The surface this nanobody covers is made mostly of helices, with exposed hydrophobic side chains along them and polar and acidic residues around the rim. It belongs to an HTH arsR-type domain-containing protein from Actinomycetes.

The target sequence is: MFATHRTSNLVRVRHQDVDPPVDQLRLTEVMAALSDPLRVGLVRLLADGVERNFGEFDAPVAKSTLSHHLRTLRAAGVTSSRNEGTRCFIRLRRDDLAARFPDLLDAVLASAVDDAVGDHVRLRSGEPGQCDPPG

The starting nanobody is: QLQLVESGGGLVQAGGSLRLSCTASGSTILMGWFRQGPGKEREFVASILWRSGSTYYVDSVKGRFTISRDNAKNTLYLQMNSLKSEDTAVYYCAAVAVLGGQLGEHWGKGTRVTVSS

Folding the sequences together gives this model.
């Protein structure tokens, strides 16, 4: 069953388990994905360019909710994911976003830091985590 | 709350020009224009990063539309030249801003543009 998340443009519904090609990144989908404090916090933690395992994120939500947020970021093309066995590693698509939308990510992150958006999301020890947690 | 007020819509002949304006009640990160034609879903038209002035356009309007802003008046513009019947739509001003520690999208009520053949 495909559910269309209505945005302010005519964007086709994307499967959350696919990294969209760079030429298909849409500004409104990127901004919708960044319009949540938890997702901004996740992006802030990925902004140093270090690939992170799912288990490294510490946020005050259930693991299934955190997994949903990461799938939302991936579907919009903000992050990409890869599997290594049962482990899931996430990275920020910084170069792709900069190529399509120069300055956009930096502007969002600067404002987020100034207003403490996403500070409730932190890194913990590098415990292994799975790409598809239950729920 | 952030308020966005559009103006400048109207009736214009194909090949003509129109300029839309949108005034924001507060600071923004990004502002832009979306449009919704009859029986169609809302689509992105153009946007501008407020501080840097970097712009983005949908391919169908490149070379015909120019987005700009006036920082002192907190006002966004869309100059629409070489208008086509396909450009007929309600045009919505949109902004991304941080209010009360939340990053969010804000929308105007829209201004109608009708391009007659």
């Amino acid at each position: 069953m495909f559910a269309t998340h209505r945005t302010s443009n005519l964007v086709r519904v994307r499967h959350q388990d696919v990294d969209p090609p760079v030429d298909q990144l849409r500004l409104t989908e990127v901004m919708a994905a960044l319009s949540d404090p938890l997702r901004v916090g996740l992006v802030r933690l990925l902004a140093d360019g270090v690939e992170r395992n799912f288990g490294e994120f510490d946020a005050p939500v259930a693991k299934s909710t955190l997994s949903h947020h990461l799938r939302t970021l991936r579907a919009a093309g903000v992050t990409s994911s890869r599997n290594e066995g049962t482990r899931c590693f996430i990275r920020l698509r910084r170069d792709d976003l900069a190529a399509r939308f120069p300055d956009l990510l930096d502007a969002v992150l600067a404002s987020a830091v100034d207003d403490a958006v996403g500070d409730h999301v932190r890194l913990r020890s590098g415990e292994p985590g799975q790409c598809d947690p239950p729920g | 709350q952030l308020q966005l007020v559009e103006s400048g819509g109207g009736l214009v002949q194909a090949g003509g020009s129109l300029r839309l304006s949108c005034t924001a009640s507060g600071s923004t990160i990004l502002m832009g224009w979306f449009r919704q034609g009859p029986g169609k879903e809302r689509e992105f038209v153009a946007s501008i990063l407020w501080r840097s002035g970097s712009t983005y356009y949908v391919d169908s309007v490149k070379g015909r539309f120019t987005i700009s802003r006036d920082n002192a008046k907190n006002t966004l513009y869309l100059q629409m030249n070489s208008l086509k019947s396909e450009d007929t739509a309600v045009y919505y001003c949109a902004a991304v801003a941080v209010l009360g520690g939340q990053l969010g999208e804000h929308w105007g009520k829209g201004t109608r543009v009708t391009v007659s053949s």

Residues are numbered sequentially along each chain, without an antibody numbering scheme. Every structure and every effect on binding described here comes from computation, and none has been measured in an experiment.

At the start, the binder's L30, F34, F44 and V96 cover the target's L27, T28 and M31. The binder's L49, S54 and Y56 meet the target stretch from F101 to L104, while its I29 and V98 lie farther along, between the target's A107 and V117. Each step alters the working design, meaning the best one found so far.

The first step is E105D, and the modelled interaction gets much stronger. The binder's glutamate only grazes the target's S35. Aspartate, with the same charge on a shorter arm, rests against the target's M1 and forms a hydrogen bond to the backbone of F2. Nearby, binder Q102 picks up target P37, and binder L103 lets go of S35. The shorter side chain probably places its carboxylate better for holding the target's N-terminus. D105 enters the working design.

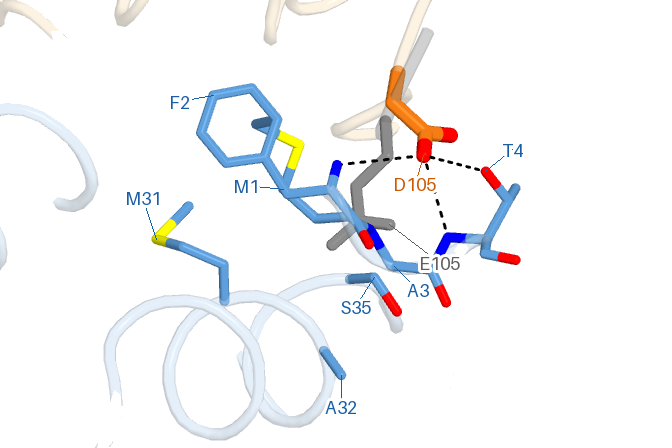
E105D beside the target's M1, F2 and S35, with the old side chain in gray, the new one in orange and target residues in blue. Throughout, dashed lines are the polar contacts of just the one model drawn; the text follows the consensus of the predictions, so the two can differ.

Next comes L49N, which is predicted to be very harmful. The leucine lies against the target's D103, L104 and A107, and with asparagine the binder can no longer be placed reliably on the target. The two side chains are similar in size, so the likely problem is a polar amide where a greasy surface used to be. L49 stays.

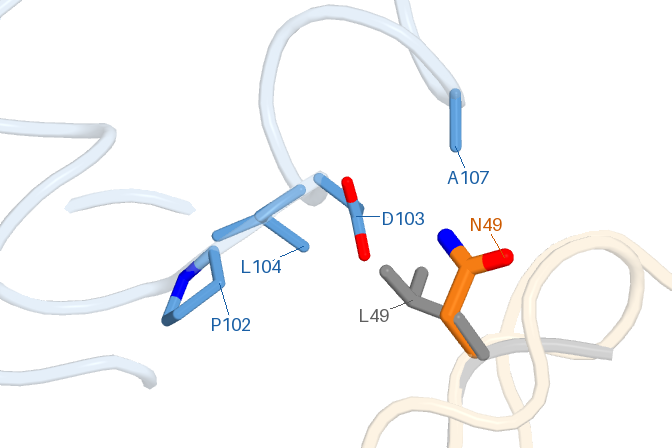
L49N overlaid on the earlier design's pose, near the target's D103, L104 and A107.

With Y56V, predicted binding is sharply reduced. Tyrosine does two jobs here, touching the target's L27 and F101 and hydrogen bonding to the backbone of P102. The variant gives no dependable arrangement to inspect, but valine has neither the ring's reach nor its hydroxyl, and presumably does neither job. The tyrosine is kept.

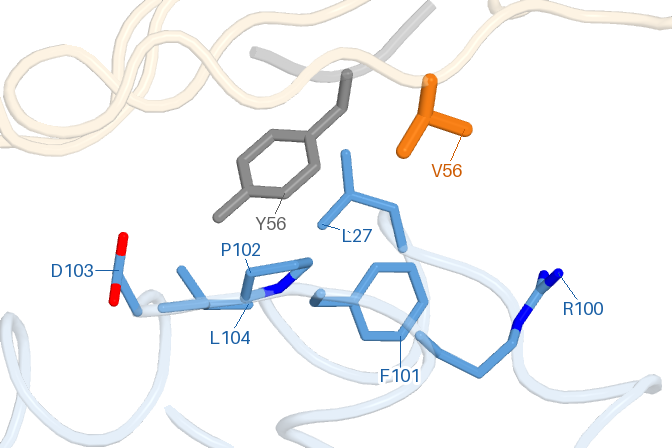
Y56V with the target's L27, F101 and P102.

The following step pairs V98K with D105M and scores far below the working design. Beforehand, V98 touches the target's D115, and D105 holds its M1 and F2. Afterwards, the binder's position is uncertain. Lysine might seem a natural partner for D115, while methionine cannot replace a carboxylate's hydrogen bonding, but the two effects cannot be separated here. Both changes are dropped.

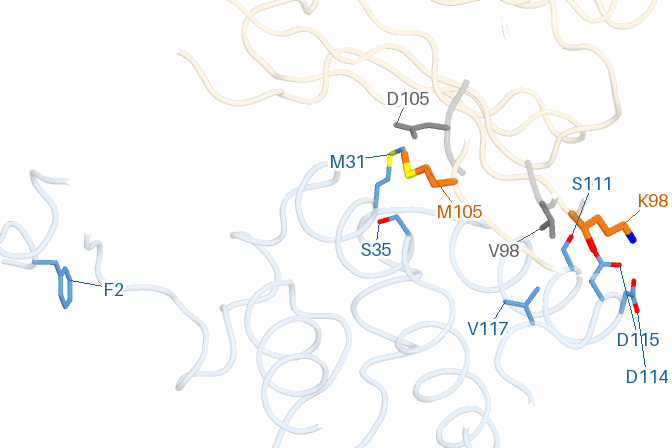
V98K and D105M among the target's F2, S35, S111 and D115.

G101M makes the modelled interface deteriorate badly. The glycine only brushes the target's P37, D115 and V117, which could suggest a gap to fill, yet the methionine variant finds no clear way to sit on the target. There may be no room for a side chain, or the binder's loop may need a backbone shape that glycine adopts most easily. G101 remains.

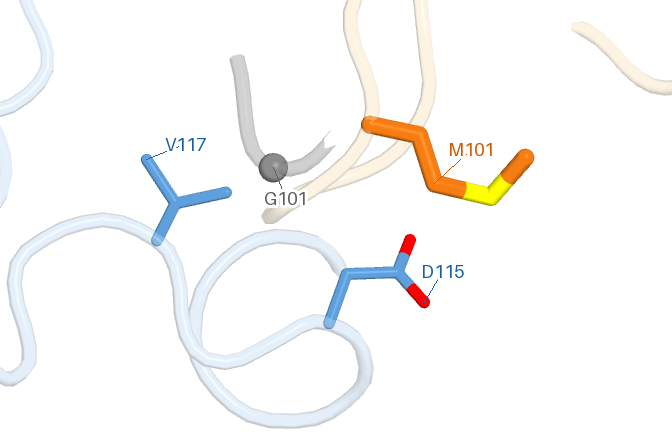
G101M superimposed on the earlier design's pose, beside the target's D115 and V117.

When V98R is tried alone, the modelled interaction gets much weaker. Valine rests against the target's D115, and arginine could in principle form a salt bridge there, but no trustworthy complex emerges. An acidic neighbour is apparently not enough to make a large, charged side chain fit. The working design keeps V98.

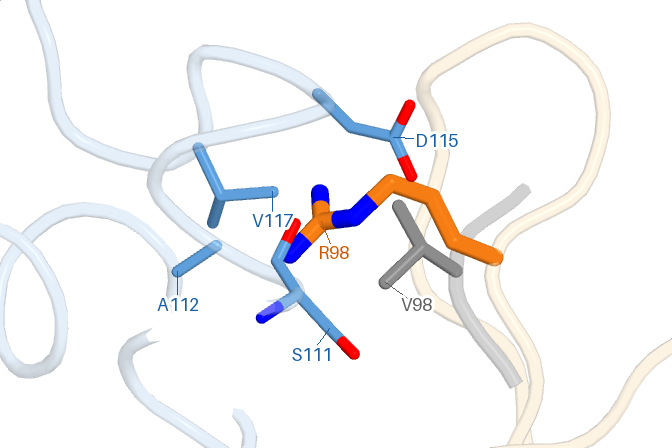
V98R laid onto the earlier design's pose, with the target's S111, A112, D115 and V117.

S47T adds just a methyl group, and it is predicted to be strongly harmful. The serine touches the target's F2, whereas the threonine variant has no well-defined placement. Branching next to the backbone could crowd this spot, though the contacts do not explain so large an effect. Serine is retained.

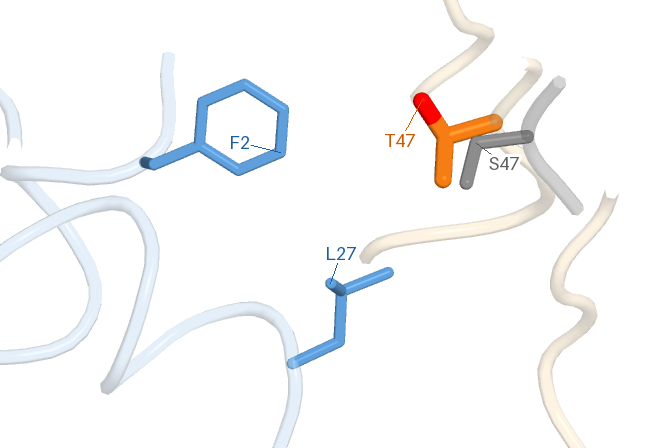
S47T near the target's F2 and L27.

The change S54R scores below the working design. Serine touches the target's D103 and hydrogen bonds to it. Arginine forms a salt bridge with that residue and also leans on P102, while binder L103 regains target S35. These contacts look richer and do not account for the decline. One possibility is that ordering a long side chain and stripping away its water costs more than the salt bridge returns. The change is set aside.

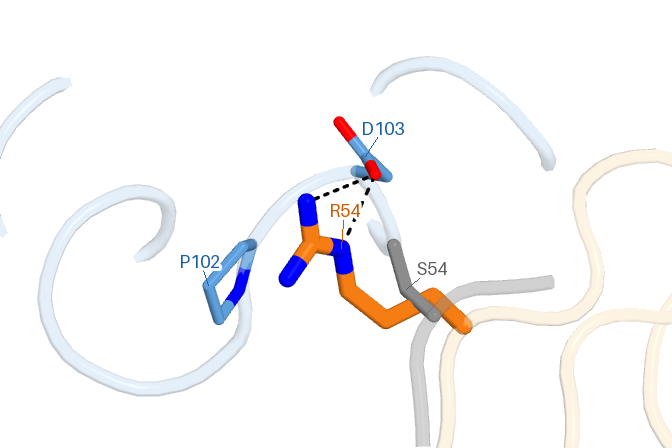
S54R next to the target's P102 and D103.

V98Y puts an aromatic ring in place of valine, and predicted binding is greatly reduced. The valine's contact with the target's D115 gives way to a complex too uncertain to read. A broad, rigid ring may be hard to accommodate against the end of this target helix, and it is not carried forward.

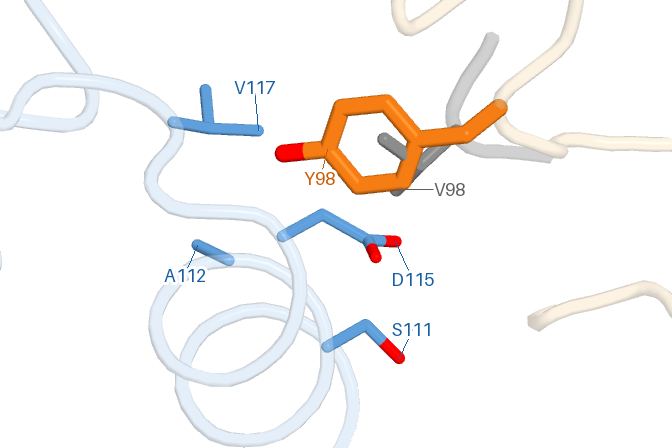
V98Y overlaid on the earlier design's pose, near the target's S111, D115 and V117.

S54T and V98M then arrive together, and the modelled interface improves. Threonine preserves the hydrogen bond to the target's D103 and adds contact with P102. Methionine keeps valine's contact with target D115 and extends to S111 and V117. Elsewhere, binder W107 meets target M1, and binder I29 leaves target A107. A flexible, uncharged chain may follow this surface in a way that arginine and tyrosine cannot, but neither change is tested alone, so the credit belongs to the pair. Both join the working design.

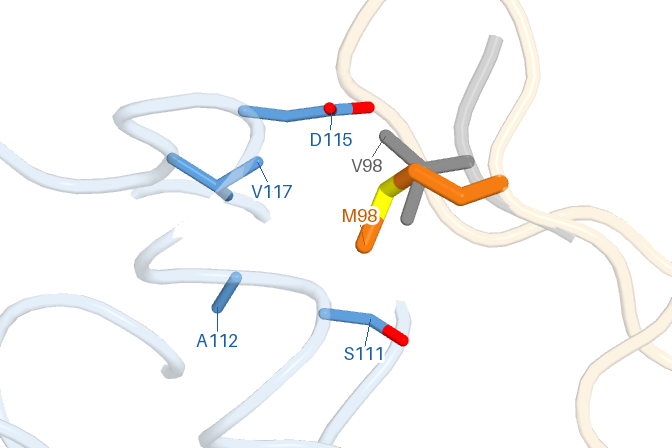
V98M with the target's S111, A112, D115 and V117.

After V96L, the modelled interaction is much weaker. Valine sits against the target's F2 and M31, while leucine keeps M31 but trades F2 for M1. Binder I29 recovers target A107, yet binder T54 loses its packing against target P102 and D103, and binder Q102 parts from target P37. Such scattered effects suggest that the extra carbon shifts how the whole binder sits. V96 stays.

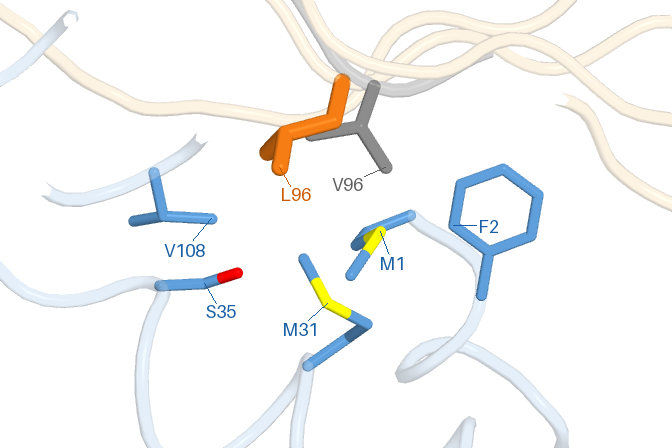
V96L beside the target's M1, F2 and M31.

Shortening a binder side chain through L103V is predicted to be helpful. In the working design, leucine touches the target's L34 and S35. Valine lies against S35, D36, P37 and V117, bridging parts of the target that are distant in sequence. The binder's I29, F44 and M98 also gain contact with the target's A107, T28 and A112, respectively, although its S47, Q102 and D105 lose their packing against F2, P37 and M1. The compact side chain seems to let the loop settle more snugly, and V103 is adopted.

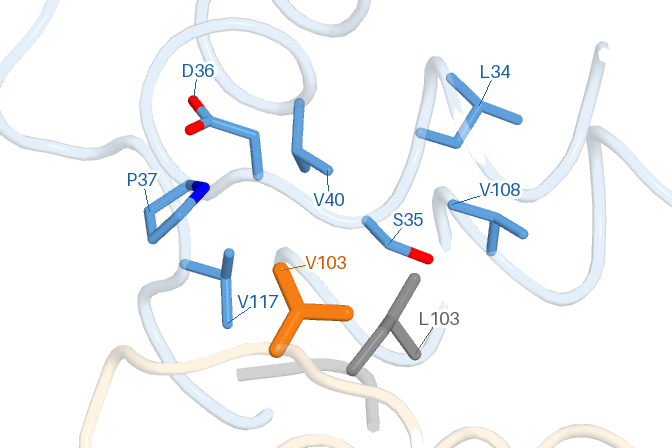
L103V among the target's L34, S35, D36, P37 and V117.

V103T swaps a methyl group for a hydroxyl, and the result scores far below the working design. Threonine stays against the target's S35 and hydrogen bonds to its backbone, but gives up D36, P37 and V117. A backbone hydrogen bond that the working design now has between binder G101 and target D115 also disappears. Since the shapes are so alike, valine's nonpolar character probably matters more than the new bond. Valine is kept.

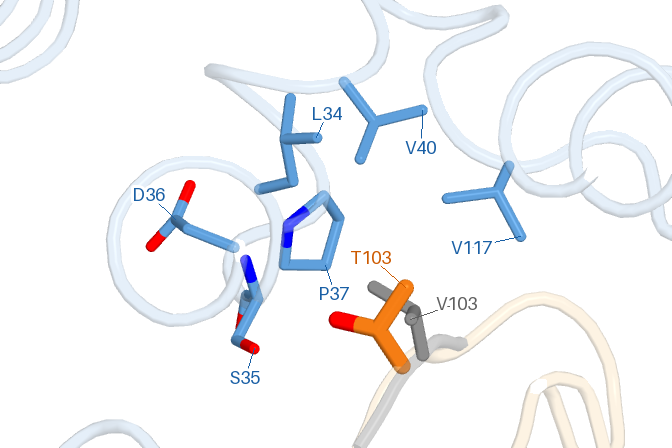
V103T with the target's S35, D36, P37 and V117.

With L49Y, the modelled interface deteriorates severely. Leucine still covers the target's D103, L104 and A107, and the tyrosine variant cannot be positioned with any certainty. Together with the asparagine result, this suggests a site that needs both hydrophobic character and moderate size. L49 remains in place.

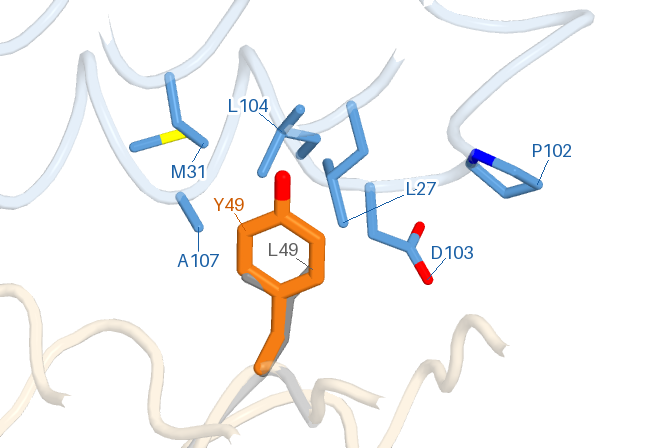
L49Y laid onto the earlier design's pose, near the target's D103, L104 and A107.

G101L is predicted to be highly harmful. The glycine's backbone hydrogen bonds to that of the target's D115, and with leucine there is no reliable picture of the complex. As with methionine earlier, a bulky side chain probably blocks the close approach or distorts the loop. The working design keeps its glycine.

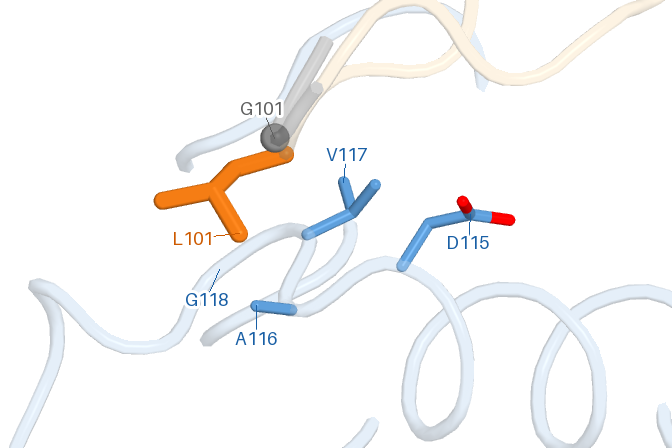
G101L superimposed on the earlier design's pose, with the target's D115, A116 and V117.

Predicted binding is steeply reduced by T54Y. Threonine touches and hydrogen bonds to the target's D103, whereas tyrosine leaves the binder's placement unresolved. Both carry a hydroxyl, but tyrosine holds it much farther from the backbone, likely too far for the same bond. T54 is retained.

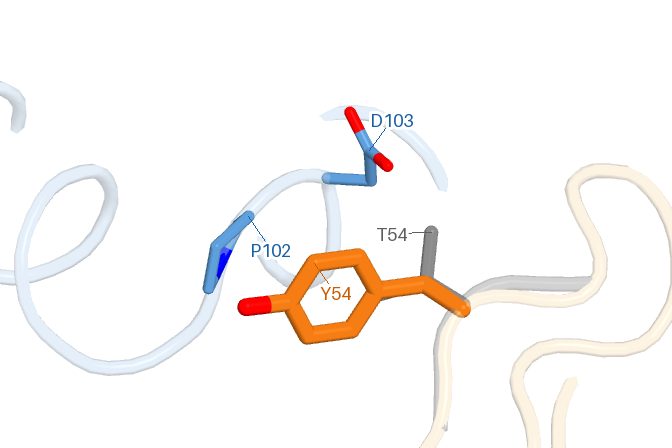
T54Y overlaid on the earlier design's pose, beside the target's P102 and D103.

V103F makes the modelled interaction far weaker. Valine nestles against the target's S35, D36, P37 and V117, while phenylalanine finds no consistent partner. Binder W107 gains target M1, but binder F44 loses target T28, and binder G101 loses its backbone bond to target D115. The ring appears too large for the site, so hydrophobicity alone is not enough. The change is discarded.

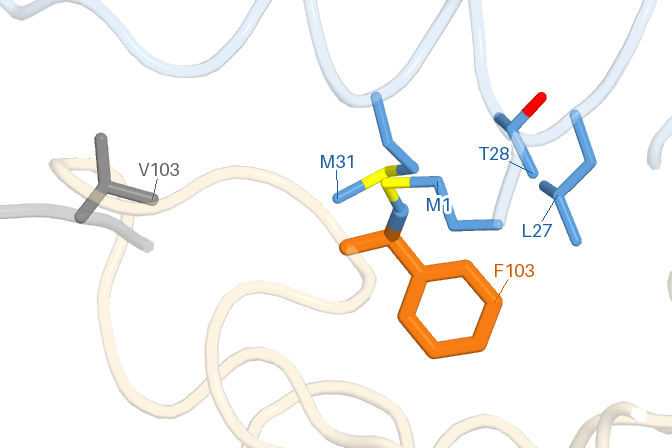
V103F with the old binder laid onto the new pose, showing the target's M1, L27, T28 and M31.

The best design overall carries S54T, V98M, L103V and E105D. It scores far above the starting nanobody, and its interface is predicted with confidence.

Its sequence is: QLQLVESGGGLVQAGGSLRLSCTASGSTILMGWFRQGPGKEREFVASILWRSGTTYYVDSVKGRFTISRDNAKNTLYLQMNSLKSEDTAVYYCAAVAMLGGQVGDHWGKGTRVTVSS

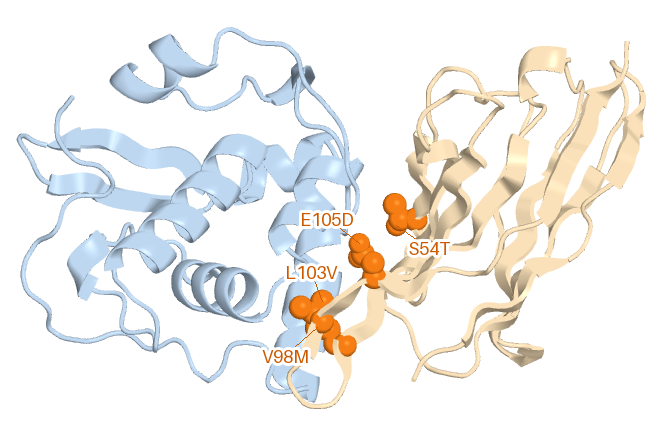
The whole final complex, with the target in pale blue, the binder in pale orange and the side chains that differ from the start as orange spheres.

For this target, the predictions favor a closely fitted hydrophobic centre. The binder's L30, F34, F44 and V96 cover the target's L27, T28 and M31, and its I29 and L49 lie on the helix around target A107. Valine suits binder position 96, leucine suits 49, and tyrosine at 56 supplies both a ring and a hydrogen bond to the target's backbone. In the binder's long loop, the preferred arrangement is a small nonpolar residue at 103, glycine at 101 and a flexible, uncharged methionine at 98, though methionine's benefit is seen only alongside T54.

Around the rim, the predictions favor short polar side chains: serine at binder position 47, serine or threonine at 54 facing the target's D103, and aspartate at 105, which in the final complex touches the target's F2 and hydrogen bonds to S35. They argue against long positive residues at binder positions 54 and 98 despite the acidic neighbours, polar replacements at 49 and 103, aromatic rings at 49, 54, 98 and 103, and added bulk at 47, 96 and 101.